Nanobody recognition of a bacterial DUF3253 protein

The surface covered by the nanobody was a shallow, alanine-rich patch on a bacterial DUF3253 domain-containing protein. It comprised the amino terminus, one face of the first helix, and the end of a second helix leading into an acidic loop.

Target sequence: MSDAAIREAILAAAVARGADKSLCPSEVARALAPEDWRPLMGRVRREAIALAREGRIEVLRKGRPVDPGAEIRGVIRLRIRP

Starting nanobody: QVQLVESGGGLVQAGGSLRLSCAASESLSSILFMGWFRQAPGPEREFVATISISDGSTYYRNSVKGRFTISRDNAKNTVYLQMNNMKPEDTAVYYCAARGRTAANNNLFFAYWGQGTQVTVSS

Predicted complex (target, then binder):
């Protein structure tokens, strides 16, 4: 599975969740590979942050949008930008 | 809405090969991902393979790697599952599924499903 395909899956999942809610990156990985999703987690996180730097989605920590250009540590959630 | 129709199922001896087809009612350009799932006698449908329609990259269940190949033919709006070296445990109803570009009315990633085709592997 390519990085481009992972980015498409992130966007599709975020759009489906809607701008009023967020999703866990693991939801994207599990959709792509239900039995073997854990190896995808690092790549999903990286591509999600890249999408946020492009203005396509938001990265959230503890319910709040964070600067995607800064170092982001810890658990994140994702949300489509309106 | 995308409609999906599977074909190519049947009876095959262990070690044999079978090719499944999944025809989409719309151009594949309107689809982001397609996949194959299967349900044996029992409660759970399990993942088999996924393909990105835009670049053809694939992901496989570990137990089918090296035996099964998912592919696409955009001109025919069709995705295939080539199944080689088949085993009795591959016996199942095989379902084609799709993730479209347009959001579905539910939270499922794969929102469109075919009605299934039976594959039976005899020993």
């Amino acid at each position: 599975m390519s990085d481009a395909a992972i980015r498409e899956a992130i966007l599709a999942a975020a759009v489906a969740r809607g701008a009023d809610k967020s999703l866990c990156p693991s939801e994207v990985a599990r959709a792509l590979a239900p039995e073997d999703w854990r190896p995808l987690m690092g790549r999903v996180r990286r591509e999600a942050i890249a999408l946020a730097r492009e203005g396509r989605i938001e990265v959230l920590r503890k319910g709040r949008p964070v600067d995607p250009g800064a170092e982001i540590r810890g658990v994140i959630r994702l949300r489509i930008r309106p | 809405q995308v409609q999906l129709v599977e074909s190519g199922g049947g009876l095959v001896q262990a070690g044999g090969s079978l090719r499944l087809s999944c025809a989409a009612s719309e151009s594949l350009s309107s689809i982001l991902f397609m996949g194959w799932f299967r349900q044996a006698p029992g409660p759970e449908r399990e993942f088999v393979a996924t393909i990105s329609i835009s670049d053809g990259s694939t992901y496989y269940r570990n137990s089918v790697k090296g035996r099964f190949t998912i592919s696409r033919d955009n001109a025919k709006n069709t995705v295939y599952l080539q199944m080689n070296n088949m085993k009795p445990e591959d016996t199942a109803v095989y379902y084609c599924a799709a993730r479209g570009r347009t959001a579905a009315n539910n939270n499922l990633f794969f929102a469109y499903w075919g009605q299934g085709t039976q594959v039976t592997v005899s020993s």

Residues are numbered sequentially along each chain, without an antibody numbering scheme. All structures were computed, and each outcome reflects how a structure prediction model rated the interface, with nothing measured experimentally.

At the start, the binder's CDR1 lay against the first helix, CDR2 held the amino terminus, and CDR3 covered several helical alanines. The framework met target Pro34 and Glu35 in the acidic loop. At each step, a script made several mutations in the current lead, the highest-ranking binder up to that point.

1. Ser52Lys, Thr58Asp and Tyr59Arg placed three charges in CDR2. Ser52 had grazed target Ala5 and Glu8, and Thr58 had shared a backbone hydrogen bond with target Met1. Tyr59 had rested on target Met1 and Ala33 and hydrogen-bonded to Asp36. The variant ranked far lower than the start and could not be placed with confidence. Charged groups may have been costly to bury against this largely nonpolar patch.

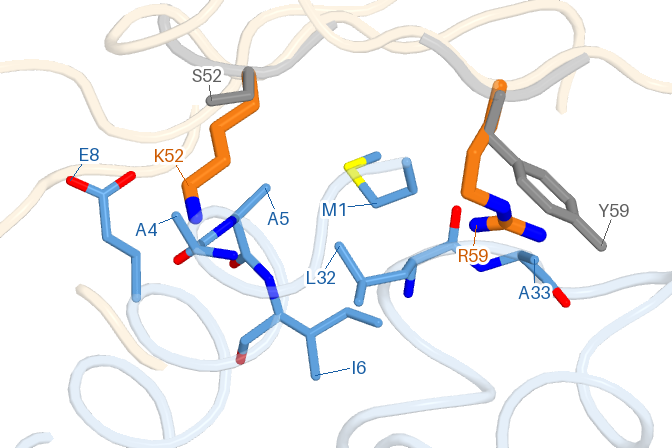
Tyr59Arg and Ser52Lys are overlaid on the earlier pose near target Met1, Glu8 and Ala33, with old side chains gray, new ones orange and target residues blue. Only one of the repeated predictions is pictured each time, with dashes for its possible hydrogen bonds; the text goes by what most predictions agree on, which may be fewer bonds.

2. Ser57Gly and Thr58Ser in CDR2 accompanied Arg99Gln in CDR3. Ser57 had lain against target Met1 and Ser2, hydrogen-bonding to the latter, Thr58 had bonded to target Met1, and Arg99 to the backbone of target Ala12. This design ranked higher and became the current lead. Positions 57 and 58 gave up most of their contact, while Gln99 stayed against target Ala12 without the bond. Binder Thr50 and Asp55 gained bonds to the target backbone, which perhaps outweighed the losses.

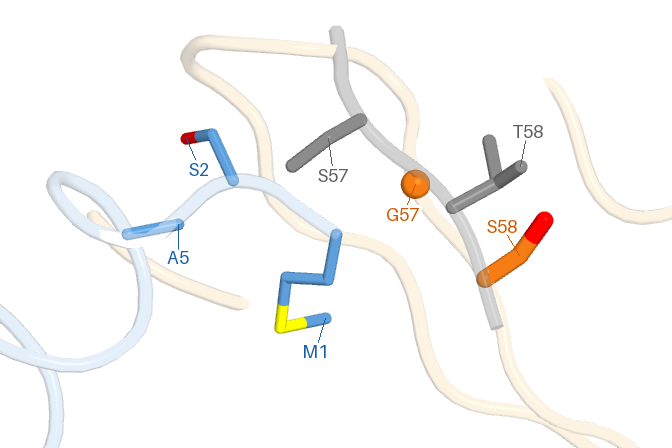
Ser57Gly and Thr58Ser are shown beside target Met1, Ser2 and Ala5.

3. Ser54Tyr in CDR2 was combined with Asn107Val and Phe109Leu in CDR3. Ser54 and Asn107 had been marginal contacts, whereas Phe109 had covered target Ala9, Ala13, Ala31 and Leu32. The result ranked far lower than the current lead, with no reliable pose. Losing a ring that spanned both helices was a plausible cause, though the other mutations could have contributed.

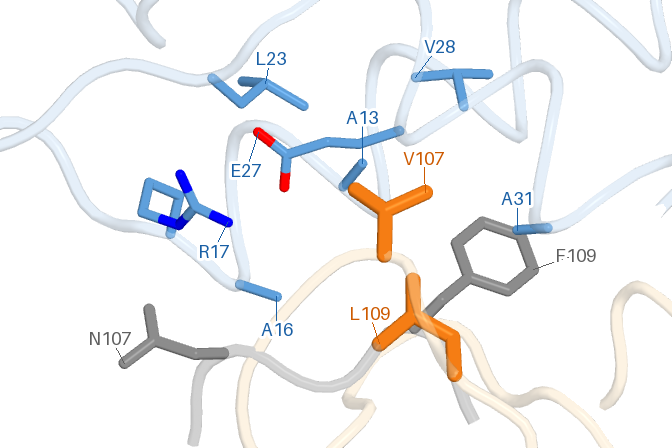
Phe109Leu and Asn107Val appear with target Ala13, Arg17 and Ala31.

4. Gly57Ser and Ser58Thr restored the original CDR2. Gly57 had only brushed target Met1, and Ser58 had lacked a steady partner. The reversion ranked lower. Ser57 and Thr58 recovered their hydrogen bonds, but the pose shifted, and binder Ser52 and Tyr59 lost packing against target Met1 and Leu32, respectively. With Gln99 present, the recovered bonds apparently did not repay the rearrangement.

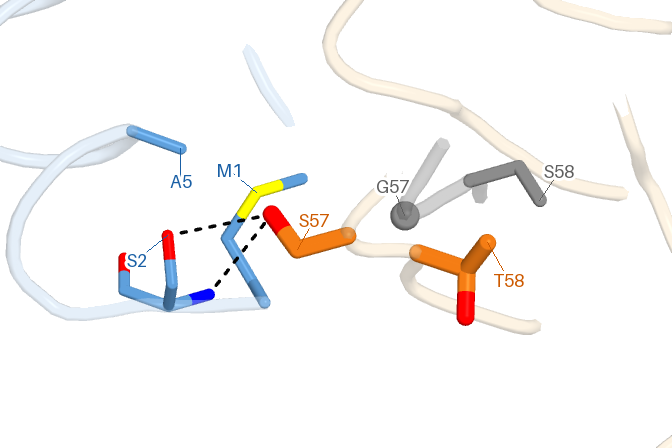
Gly57Ser and Ser58Thr are drawn with target Met1, Ser2 and Ala5.

5. Phe33Trp in CDR1 came with Asp55Asn and Tyr59Gln in CDR2. Phe33 had sat among target Met1, Ala5, Glu8, Ala9 and Leu32. Asp55 had hydrogen-bonded to target Ser2, and Tyr59 had covered target Met1, Leu32, Ala33 and Leu40. The design ranked far lower and yielded no dependable complex. Altering both rings around target Met1 probably disturbed the nonpolar center of the interface.

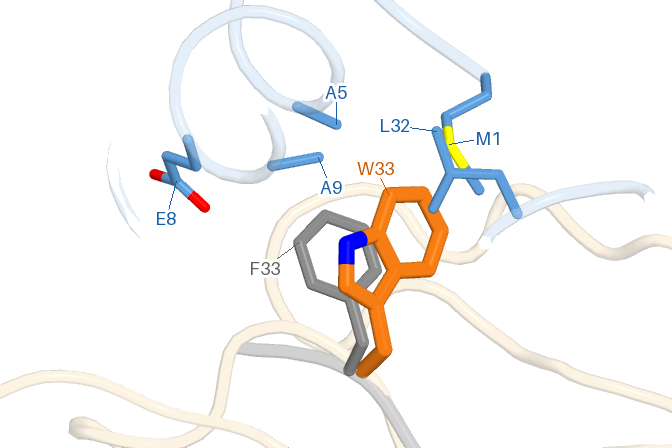
Phe33Trp is overlaid on the earlier pose among target Met1, Ala5, Ala9 and Leu32.

6. Phe33Trp recurred, now with Ser52Asn and Ser54Gly in CDR2. Phe33 and Ser52 had both leaned on target Met1, while Ser54 had skimmed target Ala5 and Glu8. This combination also ranked far lower, and its placement was uncertain. The shared tryptophan may have been too large for the site, although it was never tested alone.

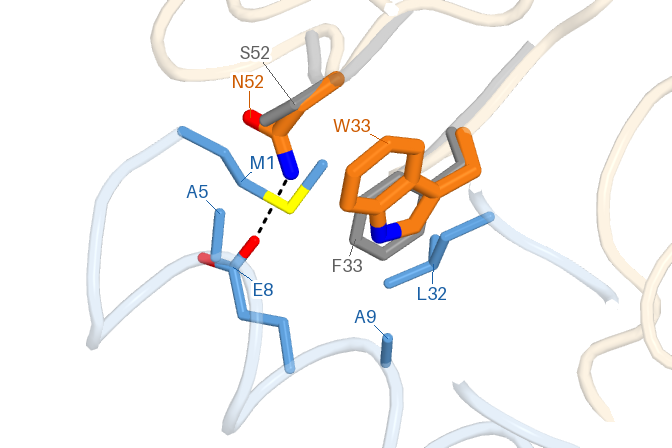
Phe33Trp and Ser52Asn are shown near target Met1, Ala5 and Glu8.

7. Ser58Thr in CDR2 joined Gln99Ile and Phe110Tyr in CDR3. Ser58 had made no steady contact, Gln99 had rested on target Ala12, and Phe110 had just reached target Ala31. Ranking higher, this variant became the current lead. In a shifted pose, Tyr110 packed against target Leu32 and hydrogen-bonded to its backbone, Thr58 regained its bond to target Met1, and Ile99 made only light contact. Framework Phe37 and Phe47 gained contacts along target Ala33 to Glu35. Helix ends expose carbonyls that suit a tyrosine hydroxyl, which may explain part of the gain, but no mutation could be credited separately.

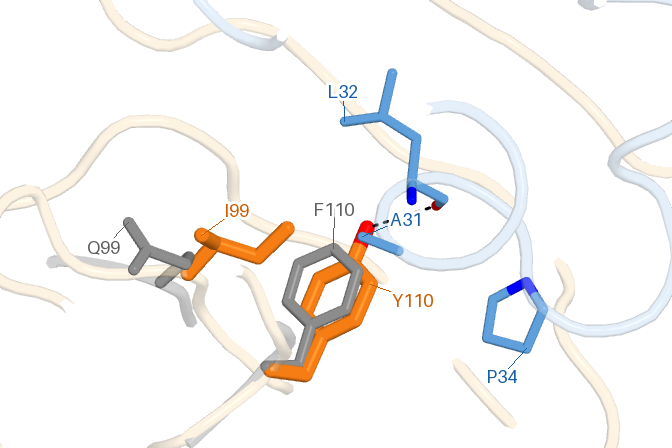
Phe110Tyr and Gln99Ile appear with target Ala31, Leu32 and Pro34, the earlier binder overlaid on the new pose.

8. Asp55Thr and Tyr59Phe in CDR2 were made with Asn106Trp in CDR3. The old residues had hydrogen-bonded to target Ser2, Asp36 and Arg17, respectively. The variant ranked far lower than the new lead. All three bonds disappeared: Thr55 lay against target Ala4, Phe59 moved toward target Ala5, Ile6 and Leu32, and Trp106 found no steady partner. These polar links had probably helped keep the nonpolar surfaces in register.

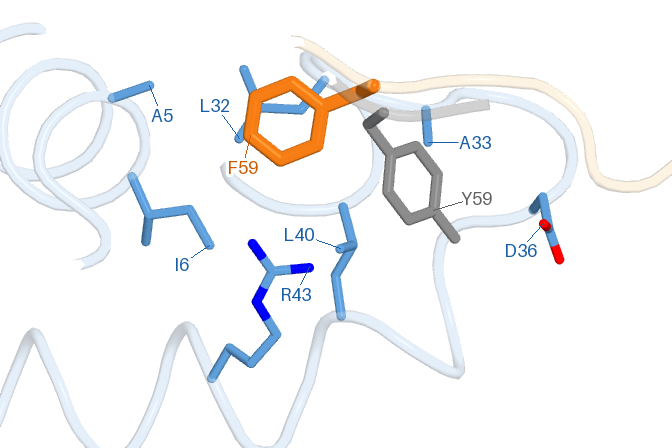
Tyr59Phe is drawn with target Ala5, Ile6, Leu32, Asp36 and Leu40.

9. Tyr59Phe and Tyr110Asp replaced the CDR2 and CDR3 tyrosines that had bonded to the target backbone at Asp36 and Leu32. The pair ranked far lower, leaving no trustworthy pose. Removing both hydroxyls and bringing a carboxylate near the acidic loop could each have been harmful.

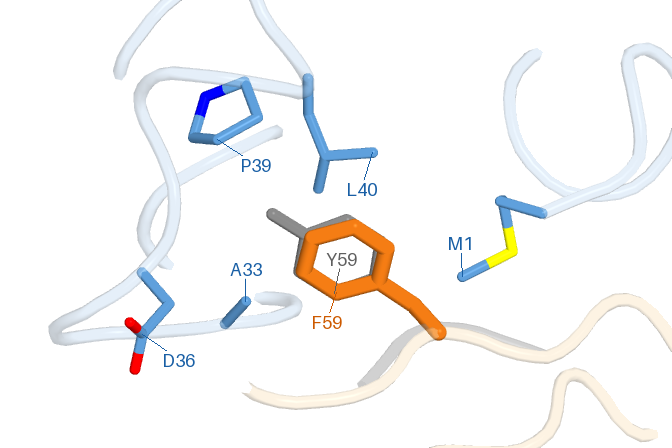
Tyr59Phe is overlaid on the earlier pose beside target Met1, Asp36 and Leu40.

10. Ile99Asn and Asn107Ile exchanged polar and nonpolar character within CDR3. Ile99 had lightly touched target Ala31 and Leu32, and Asn107 had hydrogen-bonded to target Arg17. The exchange ranked far lower, and no clear binding mode emerged. Asparagine may have suited the nonpolar surroundings of position 99 poorly, but such modest contacts did not explain so large a drop.

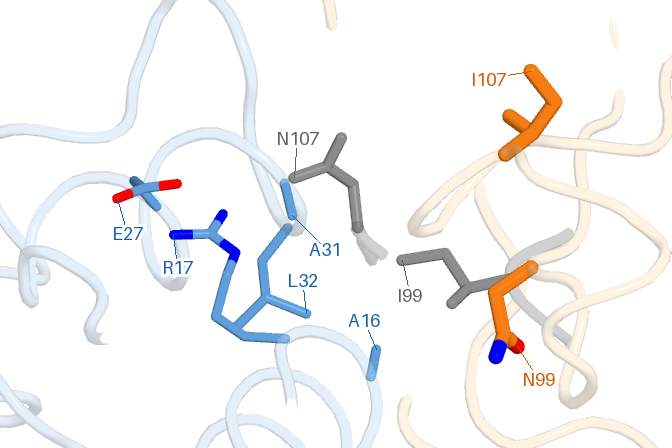
Asn107Ile and Ile99Asn are overlaid on the earlier pose near target Arg17, Ala31 and Leu32.

11. Gly57Leu and Tyr59Lys both fell in CDR2. Gly57 had grazed target Met1 and Ser2, while Tyr59 had lain across target Met1, Ala33, Asp36 and Leu40. This design ranked far lower and lacked a reliable pose. A flexible, charged lysine was probably a poor substitute for the ring, and leucine may have crowded the target's amino terminus.

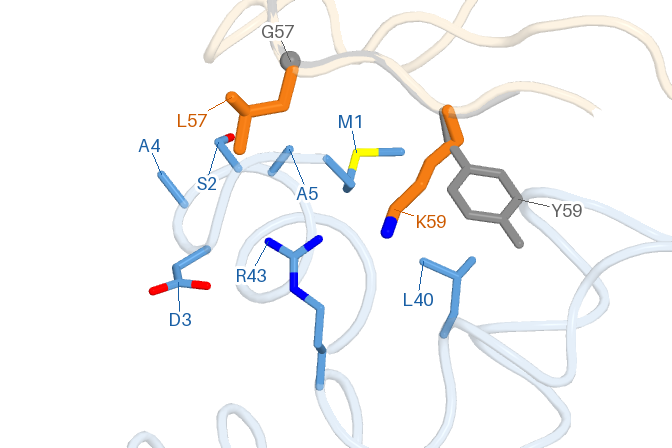
Tyr59Lys and Gly57Leu are overlaid on the earlier pose with target Met1, Ser2 and Leu40.

12. Leu32Lys, Gly57Lys and Leu108Phe changed one residue in each CDR. Binder Leu32 had rested on target Glu8, Gly57 had bordered the amino terminus, and Leu108 had nestled among target Ala9, Ala12, Ala13 and Ala31. Together they ranked far lower, with the binder's position unresolved. The alanine cluster may have accommodated leucine better than a rigid ring, though either lysine could also have been responsible.

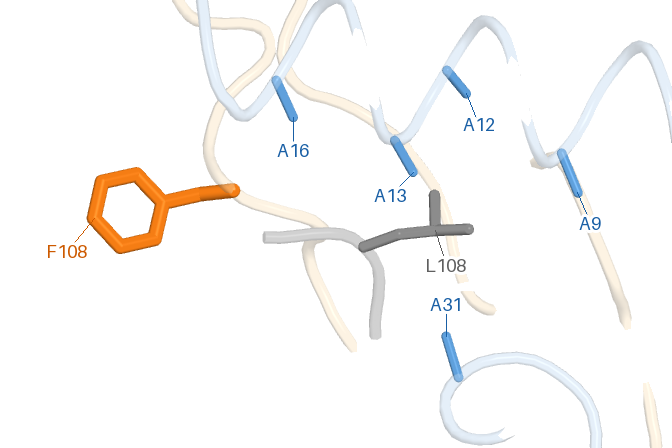
Leu108Phe is overlaid on the earlier pose among target Ala9, Ala12, Ala13 and Ala31.

13. Ser52Ile, Asp55Glu and Thr58Ile enlarged three CDR2 side chains. Ser52 had skimmed target Ala5 and Glu8, and Asp55 and Thr58 had bonded to target Ser2 and Met1, respectively. The variant ranked far lower. Ile52 packed against target Met1 and Ala5, and Glu55 still held target Ser2, but the pose shifted and Ile58 lost contact. Binder Phe33 no longer packed on target Met1 or Ala5, suggesting that Ile52 had displaced a more useful partner.

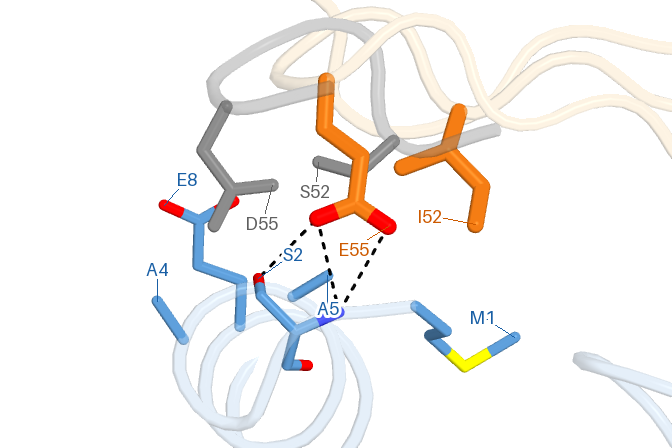
Asp55Glu and Ser52Ile appear beside target Met1, Ser2 and Ala5.

14. Phe33Val, Ser54Asn and Leu108Met spanned the three CDRs. Phe33 had contacted target Met1, Ala5, Ala9 and Leu32, Ser54 had bonded to target Glu8, and Leu108 had covered the alanine cluster. The set ranked far lower. Asn54 preserved the bond, but Val33 scarcely reached target Leu32 and Met108 only brushed target Ala16. The loss of two nonpolar anchors was the likeliest cause.

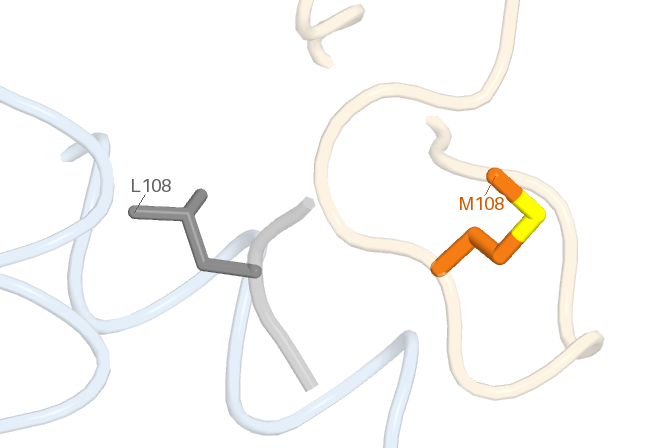
Leu108Met is shown with the earlier binder overlaid on the new pose and no target residue within drawing distance.

15. Gly57Ser in CDR2 was paired with Asn107Ser in CDR3. Gly57 had made glancing contact with target Met1 and Ser2, and Asn107 had hydrogen-bonded to target Arg17. The design ranked higher and took over as the current lead. Ser57 packed against both terminal residues and bonded to the side chain and backbone of target Ser2. Ser107 gave up the arginine bond, and Tyr110 lost its packing on target Leu32. The added bonds may have helped, but Ser57 had been part of the lower-ranking reversion in step 4, so any benefit seemed to depend on the surrounding sequence and pose.

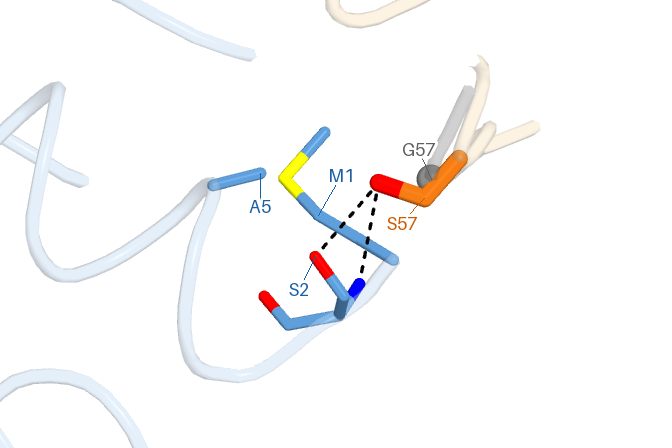
Gly57Ser is drawn beside target Met1, Ser2 and Ala5.

16. Leu32Phe in CDR1 accompanied Leu108Pro and Tyr110Phe in CDR3. Binder Leu32 had touched target Glu8, Leu108 had occupied the alanine cluster, and Tyr110 had bonded to the backbone of target Leu32. Against the new lead, the variant ranked far lower and gave no convincing pose. Proline may have distorted CDR3, while phenylalanine lacked the hydroxyl for that bond.

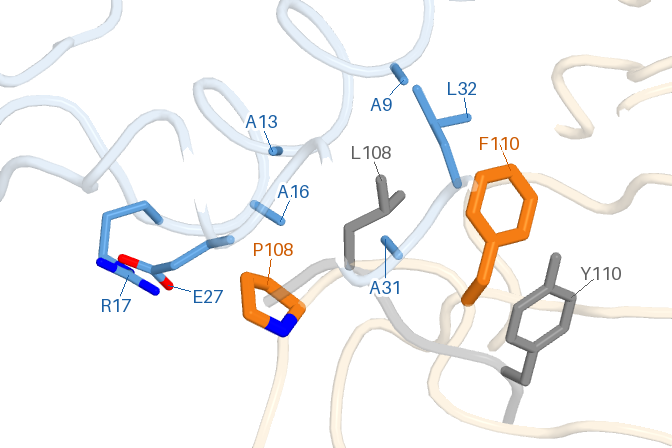
Leu108Pro and Tyr110Phe appear with target Ala9, Ala13, Ala31 and Leu32.

17. Phe33Asn in CDR1 and Ser57Lys and Tyr59Gln in CDR2 replaced three residues that had all packed around target Met1. The result ranked far lower, and its geometry was uncertain. Exchanging both rings for amides probably stripped away much of the nonpolar contact.

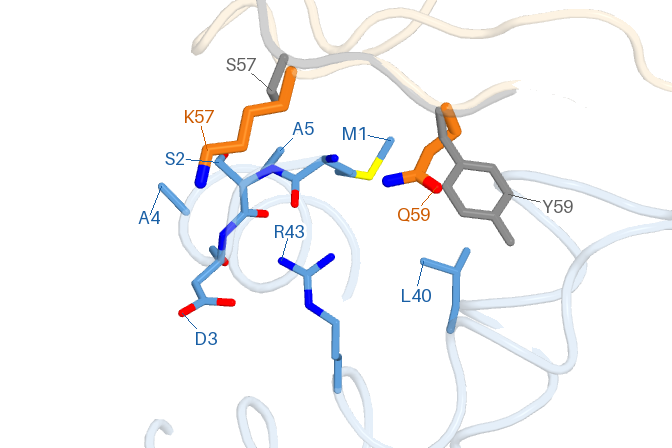
Tyr59Gln and Ser57Lys are overlaid on the earlier pose near target Met1, Ser2 and Leu40.

The best design came from step 15. It ranked far higher than the start and had a confidently predicted interface. Because positions 57 and 58 had reverted, its net mutations were Arg99Ile, Asn107Ser and Phe110Tyr, all in CDR3.

Final nanobody: QVQLVESGGGLVQAGGSLRLSCAASESLSSILFMGWFRQAPGPEREFVATISISDGSTYYRNSVKGRFTISRDNAKNTVYLQMNNMKPEDTAVYYCAAIGRTAANNSLFYAYWGQGTQVTVSS

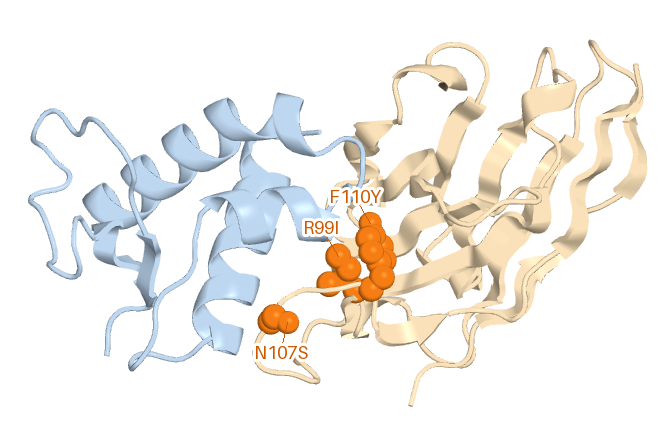
The final complex is shown with the target pale blue, the binder pale orange and side chains that differ from the start as orange spheres.

The predictions favored a closely fitted nonpolar center: binder Phe33 against target Met1, Ala5, Ala9 and Leu32, and binder Leu108 on the alanine cluster. Around it, they favored tyrosines at 59 and 110, whose hydroxyls could reach the target backbone, and small CDR2 residues along the amino terminus, with Asp55, Ser57 and Thr58 supplying hydrogen bonds. Isoleucine at 99 and serine at 107 suited this arrangement. Framework Phe37 and Phe47 covered target Pro34, while binder Arg61 and Arg101 formed salt bridges with target Asp36 and Glu8.

The predictions disfavored every variant that replaced Phe33, Tyr59 or Leu108, and those that put bulky or positively charged side chains at 52, 54 or 57. Since mutations always came in groups, these preferences remained inferences from recurring patterns. New contacts appeared to help only when the resulting pose kept the central packing intact.